# Reading a nanobody's interface with an ACB domain

The starting design was a 120-residue nanobody (VHH) that sat against a mostly helical surface of its target, an ACB domain-containing protein from Ditrysia. All structures and binding outcomes here were computational predictions, and none was measured. Residues are numbered sequentially along each chain, without an antibody numbering scheme.

Target sequence: MSDAEFQKVAEAVRNWKTRPSDNENLAMYSLYKQATIGDVNISAPGLTDVVASAKFKAWSDRKGISKDDAKKQYIDLAAQLSPKYA

Starting nanobody: QVQLQESGGGLVQPGGSLRLSCAASGSISRISLVGWYRQTPGNQRELVATITGRGRTDYADSLKGRFTISRENAENTVYLQMNSLKPEDTAIYYCKYDLESSGFFDLIYWGQGTQVTVSS

The predicted pose of the binder on its target:
């Protein structure tokens, strides 16, 4: 899976006409972070920061997935969601 | 609200070196990832190197040992040192900043590009 295809899909997702649900956005976010950085590389945020905590948990749950596999899973998820939001 | 300025491109002979700079200005939140990409005519933009906010670097396999990405401490400037340049390195080089945000996404900024030409 080429990085160029992944970035093209990510750009398309950022330009979708309607906003996915919070859970769908977290799934896409966590795959994007796993695809670009790899395993979570930040400390757990304070529990009072609900958004930061959700982002951290979602990314942490992807730990161990390779960057290439995360790119593939991101593209597949984007394809599943595109009919609803694109 | 973020502007990226690439510099350091130009014409160089094979075997030469160039150092590209990407300076970010404006409202710079915490950096998640900075990348250098390049694009030749008729081809897709390809990844060259990345550096994370914590300093971990990664490189395209084809560029092993020739290119080095780095950051200035306390600066919003990222560099690409390019050594042993070959004609196939001729391309427009772009920097990309991924910044952390308060939403379920990173803020993404691209530079306008700087031309590197290695004479054949």
């Amino acid at each position: 899976m080429s990085d160029a295809e992944f970035q093209k899909v990510a750009e398309a997702v950022r330009n979708w006409k309607t906003r996915p649900s919070d859970n769908e956005n977290l799934a896409m976010y966590s795959l994007y972070k796993q695809a670009t950085i790899g395993d979570v590389n930040i400390s757990a945020p304070g529990l009072t920061d609900v958004v930061a905590s959700a982002k951290f948990k979602a990314w942490s749950d992807r730990k161990g997935i390779s960057k290439d596999d995360a790119k593939k899973q991101y593209i597949d998820l984007a394809a599943q969601l595109s009919p609803k939001y694109a | 609200q973020v502007q990226l300025q690439e510099s350091g491109g130009g014409l160089v002979q094979p075997g030469g070196s160039l150092r590209l700079s990407c300076a970010a200005s404006g409202s710079i939140s915490r950096i998640s990832l900075v990348g250098w990409y390049r694009q030749t005519p008729g081809n897709q933009r390809e990844l060259v190197a990345t550096i994370t906010g914590r300093g971990r670097t990664d490189y395209a396999d084809s560029l092993k040992g020739r290119f080095t990405i780095s950051r200035e401490n306390a600066e919003n400037t990222v560099y690409l040192q390019m050594n042993s340049l070959k004609p196939e390195d001729t391309a427009i080089y772009y920097c990309k900043y991924d910044l952390e945000s308060s939403g379920f996404f990173d803020l993404i900024y691209w530079g306008q590009g700087t031309q590197v030409t290695v004479s054949s």

CDR3 supplied much of the contact. Its F104 lay among target residues D22, N25, L26, V51 and K55, while the backbone at S101 and G103 hydrogen-bonded to that same lysine. Binder D106 formed a salt bridge with target K33, binder K96 and D98 hydrogen-bonded to target Y32, and binder I108 rested against target R14 and Y32.

In CDR1, S32 and L33 met target K33 and T36, and in CDR2, T52, R54 and D58 met target I37, N41 and K67, respectively. Framework residues Y37, Q44 and L47 reached target Q7, A4 and D3. Each step below started from the baseline, meaning the best design up to that point.

## CDR3 beside target K33

The first step, F105->W/D106->W, was predicted to be strongly deleterious. Binder F105 had only grazed target Y29 and K55, whereas D106 had paired its negative charge with target K33. The variant could not be placed reliably on the target, so its contacts were unknown. Lost charge pairing and the bulk of the tryptophans were both plausible causes.

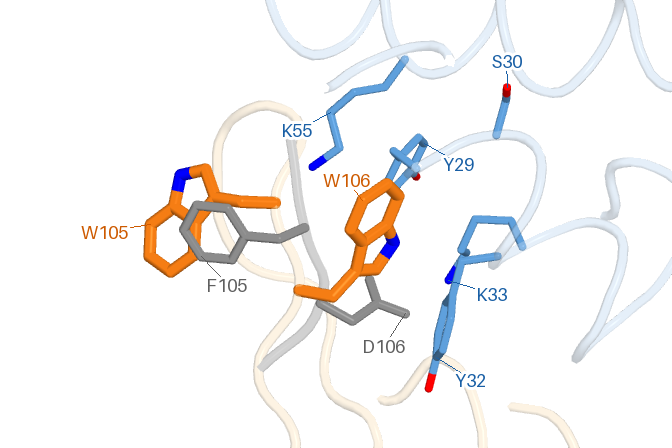
F105->W/D106->W overlaid on the earlier pose, with old side chains in gray, new ones in orange, and target Y29, S30, Y32, K33 and K55 in blue. These views use one predicted model apiece and draw its polar contacts as dashes; a bond that most other predictions lack is treated as absent in the text.

## The CDR2 loop

With G53->S, the nanobody was expected to be a much weaker binder. G53 had made no consistent contact with the target, and the serine variant had no dependable binding pose, so contacts did not explain the result. Glycine allows backbone angles that other residues find costly, and the loop may have needed that freedom.

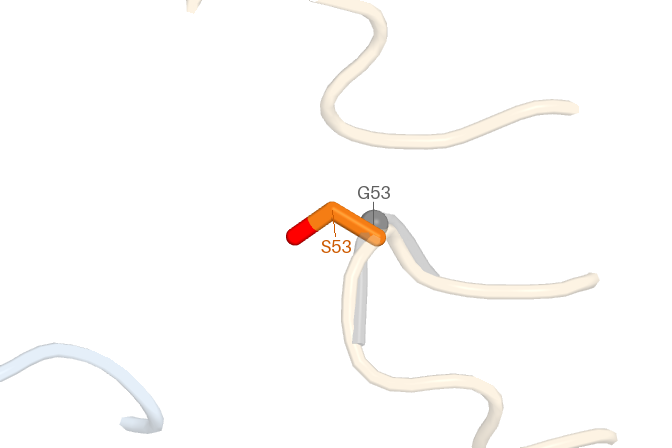
G53->S overlaid on the earlier pose, with no target residue near enough to be drawn.

Next door, T52->I was also predicted to be highly deleterious. Binder T52 had rested against target I37, and no convincing pose emerged with isoleucine. Although both residues are beta-branched, isoleucine replaces a hydroxyl with a larger, nonpolar group, which may have crowded the site or disturbed the loop. The starting design remained the baseline.

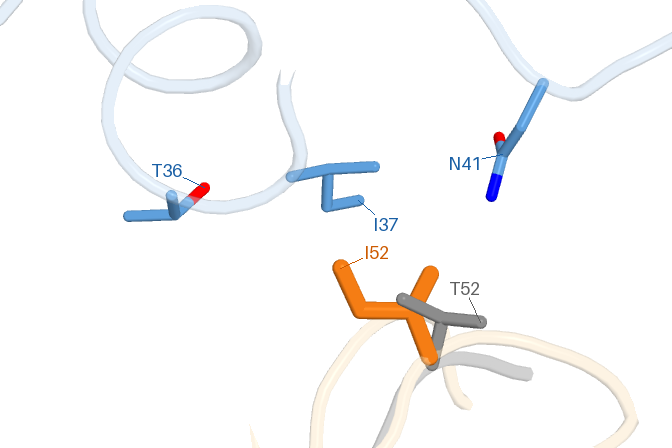
T52->I overlaid on the earlier pose, near target T36, I37 and N41.

## CDR3 along target Y32 and R14

D98->E was predicted to be beneficial and was carried forward. Glutamate kept the hydrogen bond to target Y32 and also packed against that residue. Elsewhere, binder F105 gained contact with target N25, and the backbone of binder D106 gained a hydrogen bond to target R14. The extra methylene probably let the acid reach its partner while the loop settled more closely.

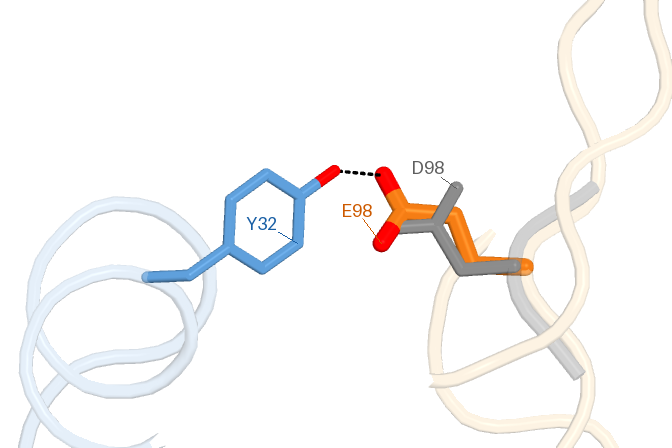
D98->E beside target Y32.

On this new baseline, F105->I/D106->S gave what was expected to be a far weaker binder. F105 had been lying against target N25, M28 and Y29, with D106 linking target R14 and K33. The variant's placement was too uncertain to assign contacts. Serine could not supply a salt bridge, but the simultaneous loss of the aromatic ring left the cause unresolved.

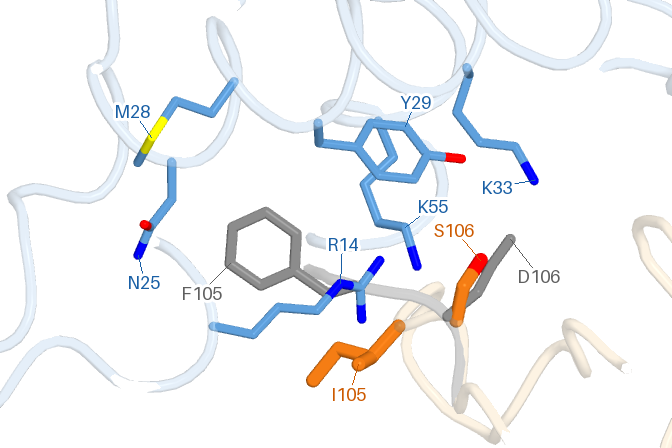
F105->I/D106->S overlaid on the earlier pose, with target R14, N25, M28, Y29, K33 and K55.

The prediction for F105->L/D106->H was likewise strongly deleterious. The same baseline contacts were at stake, and again no trustworthy pose resulted. Leucine preserved hydrophobic character, while histidine, mostly uncharged at neutral pH, was a poor chemical substitute for an acid facing lysine. This pair could not separate the effects of the positions either.

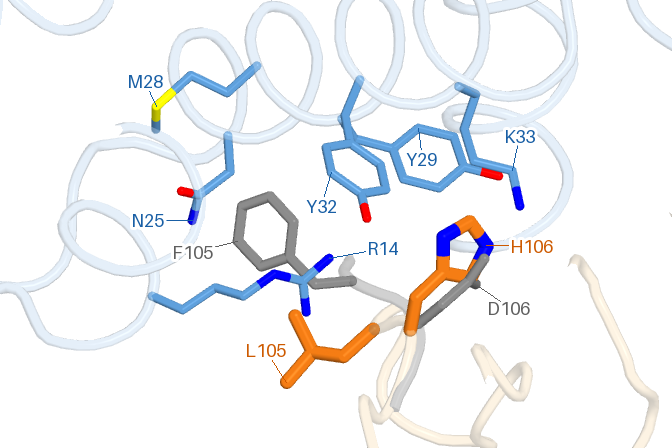
F105->L/D106->H overlaid on the earlier pose, with target R14, N25, M28, Y29, Y32 and K33.

F105->Q alone was expected to make a stronger binder, and it joined E98 in the baseline. Where phenylalanine had contacted target N25, M28 and Y29, glutamine lay against target R14. A flexible, polar side chain may have suited the surroundings of that arginine. Position 105 evidently did not require a ring, which made the loss of binder D106 a likelier suspect in the earlier pairs, without proving it.

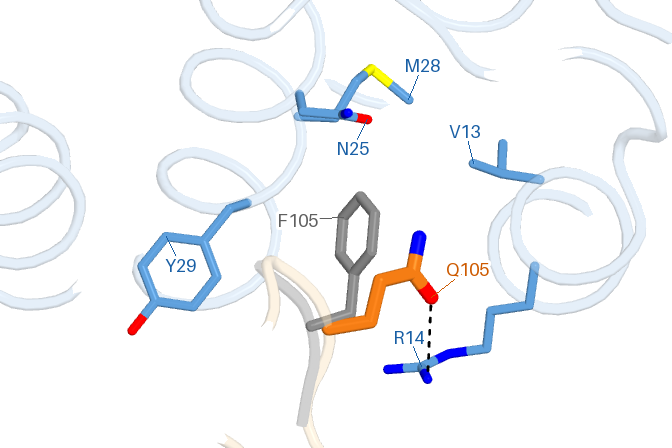
F105->Q with target V13, R14, N25, M28 and Y29.

## CDR1 against target T36 and I37

L33->I was predicted to be neutral, so leucine stayed. It had touched both target T36 and I37, whereas isoleucine kept only I37. Binder R56 also came close to the similarly charged target K67. Neither shift appeared to matter much overall, suggesting that this patch accepted either shape of aliphatic side chain.

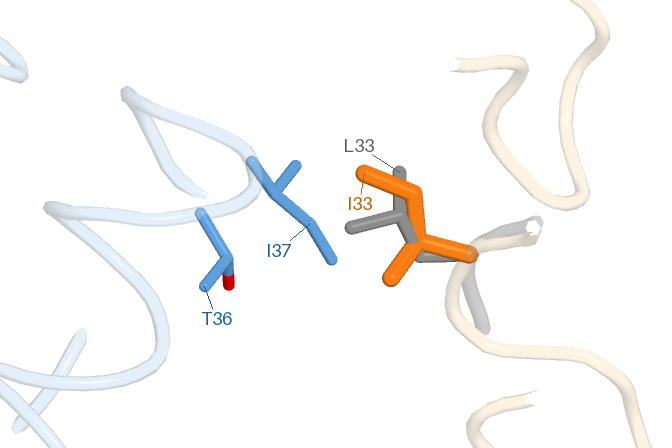
L33->I beside target T36 and I37.

## CDR3 positions 104 and 106

A much weaker binder was expected from F104->S/D106->E. Of the target patch that F104 had covered (D22, N25, L26, V51 and K55), serine reached only N25. Glutamate at 106 preserved the salt bridge to target K33 but lacked the backbone hydrogen bond to target R14. The missing ring was a plausible cause, although the longer acid could have contributed. Keeping the charge pair was not enough.

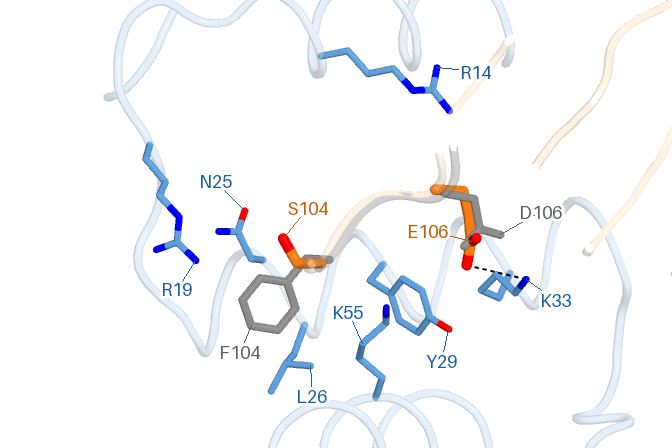
F104->S/D106->E with target R14, R19, N25, L26, Y29, K33 and K55.

D106->Y, made on its own, was predicted to be severely deleterious. Tyrosine packed against target Y29, Y32 and Y74 and hydrogen-bonded to Y74, giving up the aspartate's links to target R14 and K33. Binder E100 picked up salt bridges to target K33 and K55, but binder L47 lost target D3 and binder Q105 lost target R14.

Such scattered changes suggested that the nanobody had shifted to accommodate the ring. The new contacts looked attractive individually, yet apparently did not compensate for the arrangement that the small acid had supported.

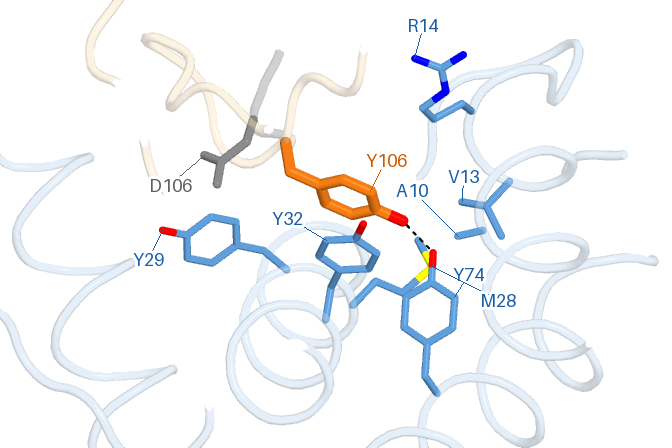
D106->Y among target A10, V13, R14, M28, Y29, Y32 and Y74.

## CDR1 and CDR2 around target I37

The pair S32->A/R56->G was predicted to be beneficial, and both substitutions entered the baseline. Binder S32 had hydrogen-bonded to target K33, while alanine only brushed K33 and I37. Binder R56 had bonded to the backbone of target I37, while glycine made no lasting contact. Binder R54 also lost its hydrogen bond to the backbone of target N41.

These losses did not explain the improvement. Removing R56 may have eased repulsion near target K67, or alanine may have left target K33 freer to pair with binder D106. Neither substitution was tried alone, so neither could take the credit.

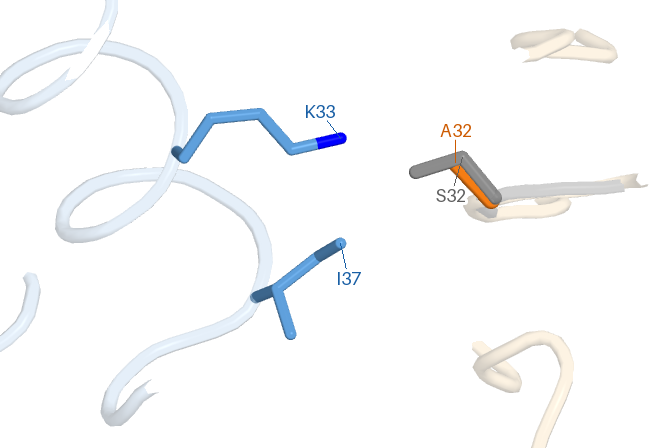
S32->A beside target K33 and I37.

## The CDR3 backbone at target K55

With S101->D/G103->Y, the design was expected to be a weaker binder. Both positions retained their backbone hydrogen bonds to target K55, and binder K96 regained one to target Y32, so the contacts offered no clear reason. The added acid formed no salt bridge with the nearby lysine, and the ring found no packing partner. The new side chains may simply have constrained a turn that worked through its backbone.

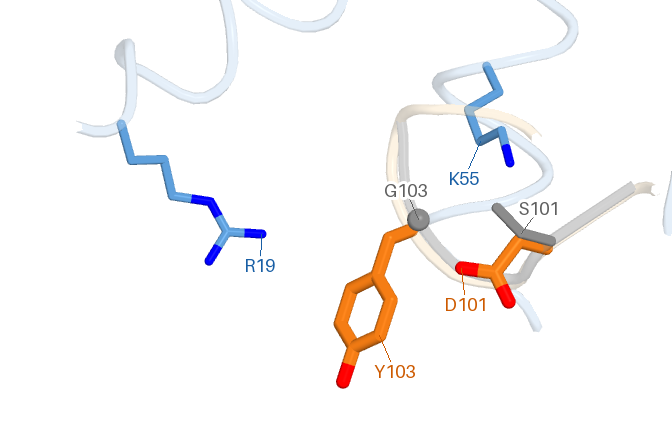
S101->D/G103->Y near target R19 and K55.

## CDR2 at the target's N41 loop

R54->H came out as neutral in the prediction and was not kept. In the baseline, arginine only skimmed target N41, I42 and S43. Histidine sat against N41 and hydrogen-bonded to its backbone. That closer contact brought no evident advantage, suggesting that this edge of the interface contributed little.

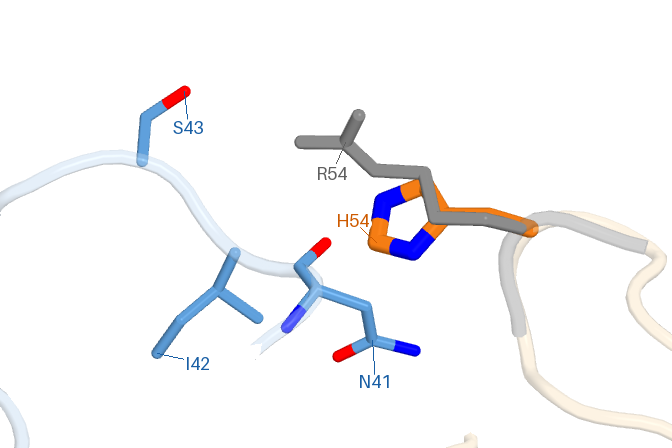
R54->H beside target N41, I42 and S43.

## CDR3 across the target helices

F104->Q was predicted to be strongly deleterious. Glutamine hydrogen-bonded to target D22 and N25 and still packed against N25, but it lost target L26, V51 and K55. Binder Q105 also left target R14. Gains elsewhere, from binder Y37, R54 and K96 to target Q7, N41 and Y32 respectively, did not make up the difference. With position 104 changed alone, the likely lesson was that polar bonds could not replace broad nonpolar packing here.

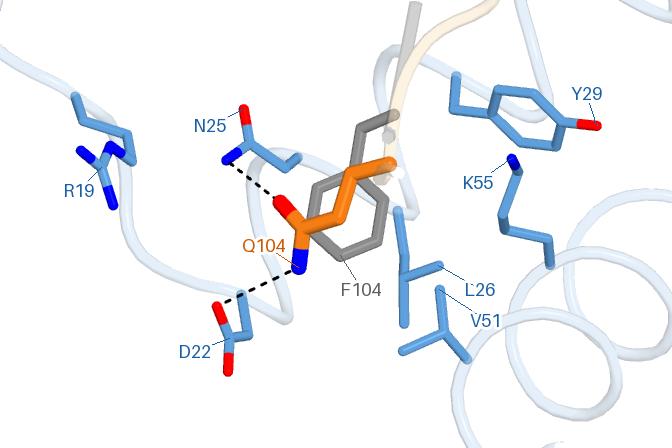
F104->Q with target R19, D22, N25, L26, Y29, V51 and K55.

F104->I was expected to yield a weaker binder, though the drop was smaller than with glutamine. Isoleucine contacted target D22, N25, L26 and Y29, and its backbone hydrogen-bonded to target K55, but the packing against V51 and K55 was gone. Binder Y37, R54 and K96 made the same gains as in the previous step, while binder Q105 and D106 both lost their contacts with target R14. Hydrophobicity seemed to recover part of what phenylalanine provided, with the ring's reach and flat shape probably supplying the rest.

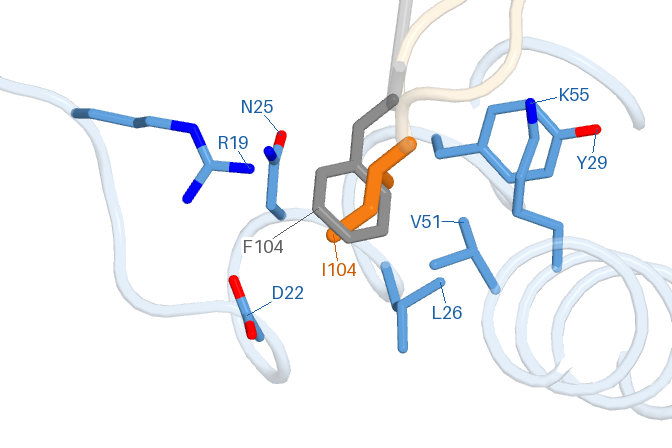
F104->I with target R19, D22, N25, L26, Y29, V51 and K55.

E98->D/Q105->F, which restored the original CDR3, was predicted to be highly deleterious. Aspartate kept the hydrogen bond to target Y32 but lost the packing, and phenylalanine lay against target R14 as glutamine had. Binder R54 and K96 regained hydrogen bonds to target N41 and Y32. These modest contact changes hardly accounted for so large a drop, but its direction agreed with the earlier steps that had favored E98 and Q105 individually.

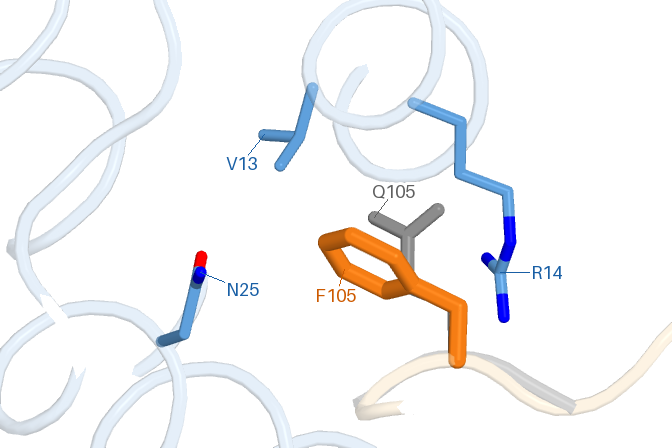
Q105->F with target V13, R14 and N25.

## The interface as a whole

The best design carried S32->A/R56->G/D98->E/F105->Q. It was expected to be a much stronger binder than the starting nanobody, and its interface was modelled with confidence.

Final sequence: QVQLQESGGGLVQPGGSLRLSCAASGSISRIALVGWYRQTPGNQRELVATITGRGGTDYADSLKGRFTISRENAENTVYLQMNSLKPEDTAIYYCKYELESSGFQDLIYWGQGTQVTVSS

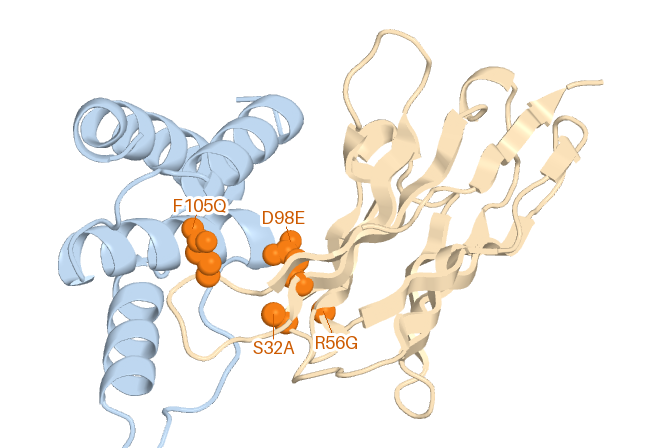
The whole final complex, with the target in pale blue, the binder in pale orange, and side chains that differ from the start as orange spheres.

For this target, the predictions favored an interface carried by CDR3. They preferred phenylalanine at binder 104 to span the patch around target L26 and V51, and aspartate at binder 106 to link target K33 and R14. Glutamate was preferred over aspartate at binder 98, against target Y32, and glutamine over phenylalanine at binder 105, beside target R14. The small residues S101 and G103 were best left as a pair, presenting the binder's backbone to target K55.

Outside CDR3, the predictions favored keeping binder T52 and G53 and introducing A32 together with G56, while tolerating isoleucine at 33 and histidine at 54. The framework contacts and the salt bridge from binder D58 to target K67 persisted, though no step tested them. The changes to avoid, as modelled, were a smaller or polar residue at 104, loss of the acid at 106, and added bulk at 52 or 53. Extra hydrogen bonds elsewhere did not rescue designs that gave up the central CDR3 contacts.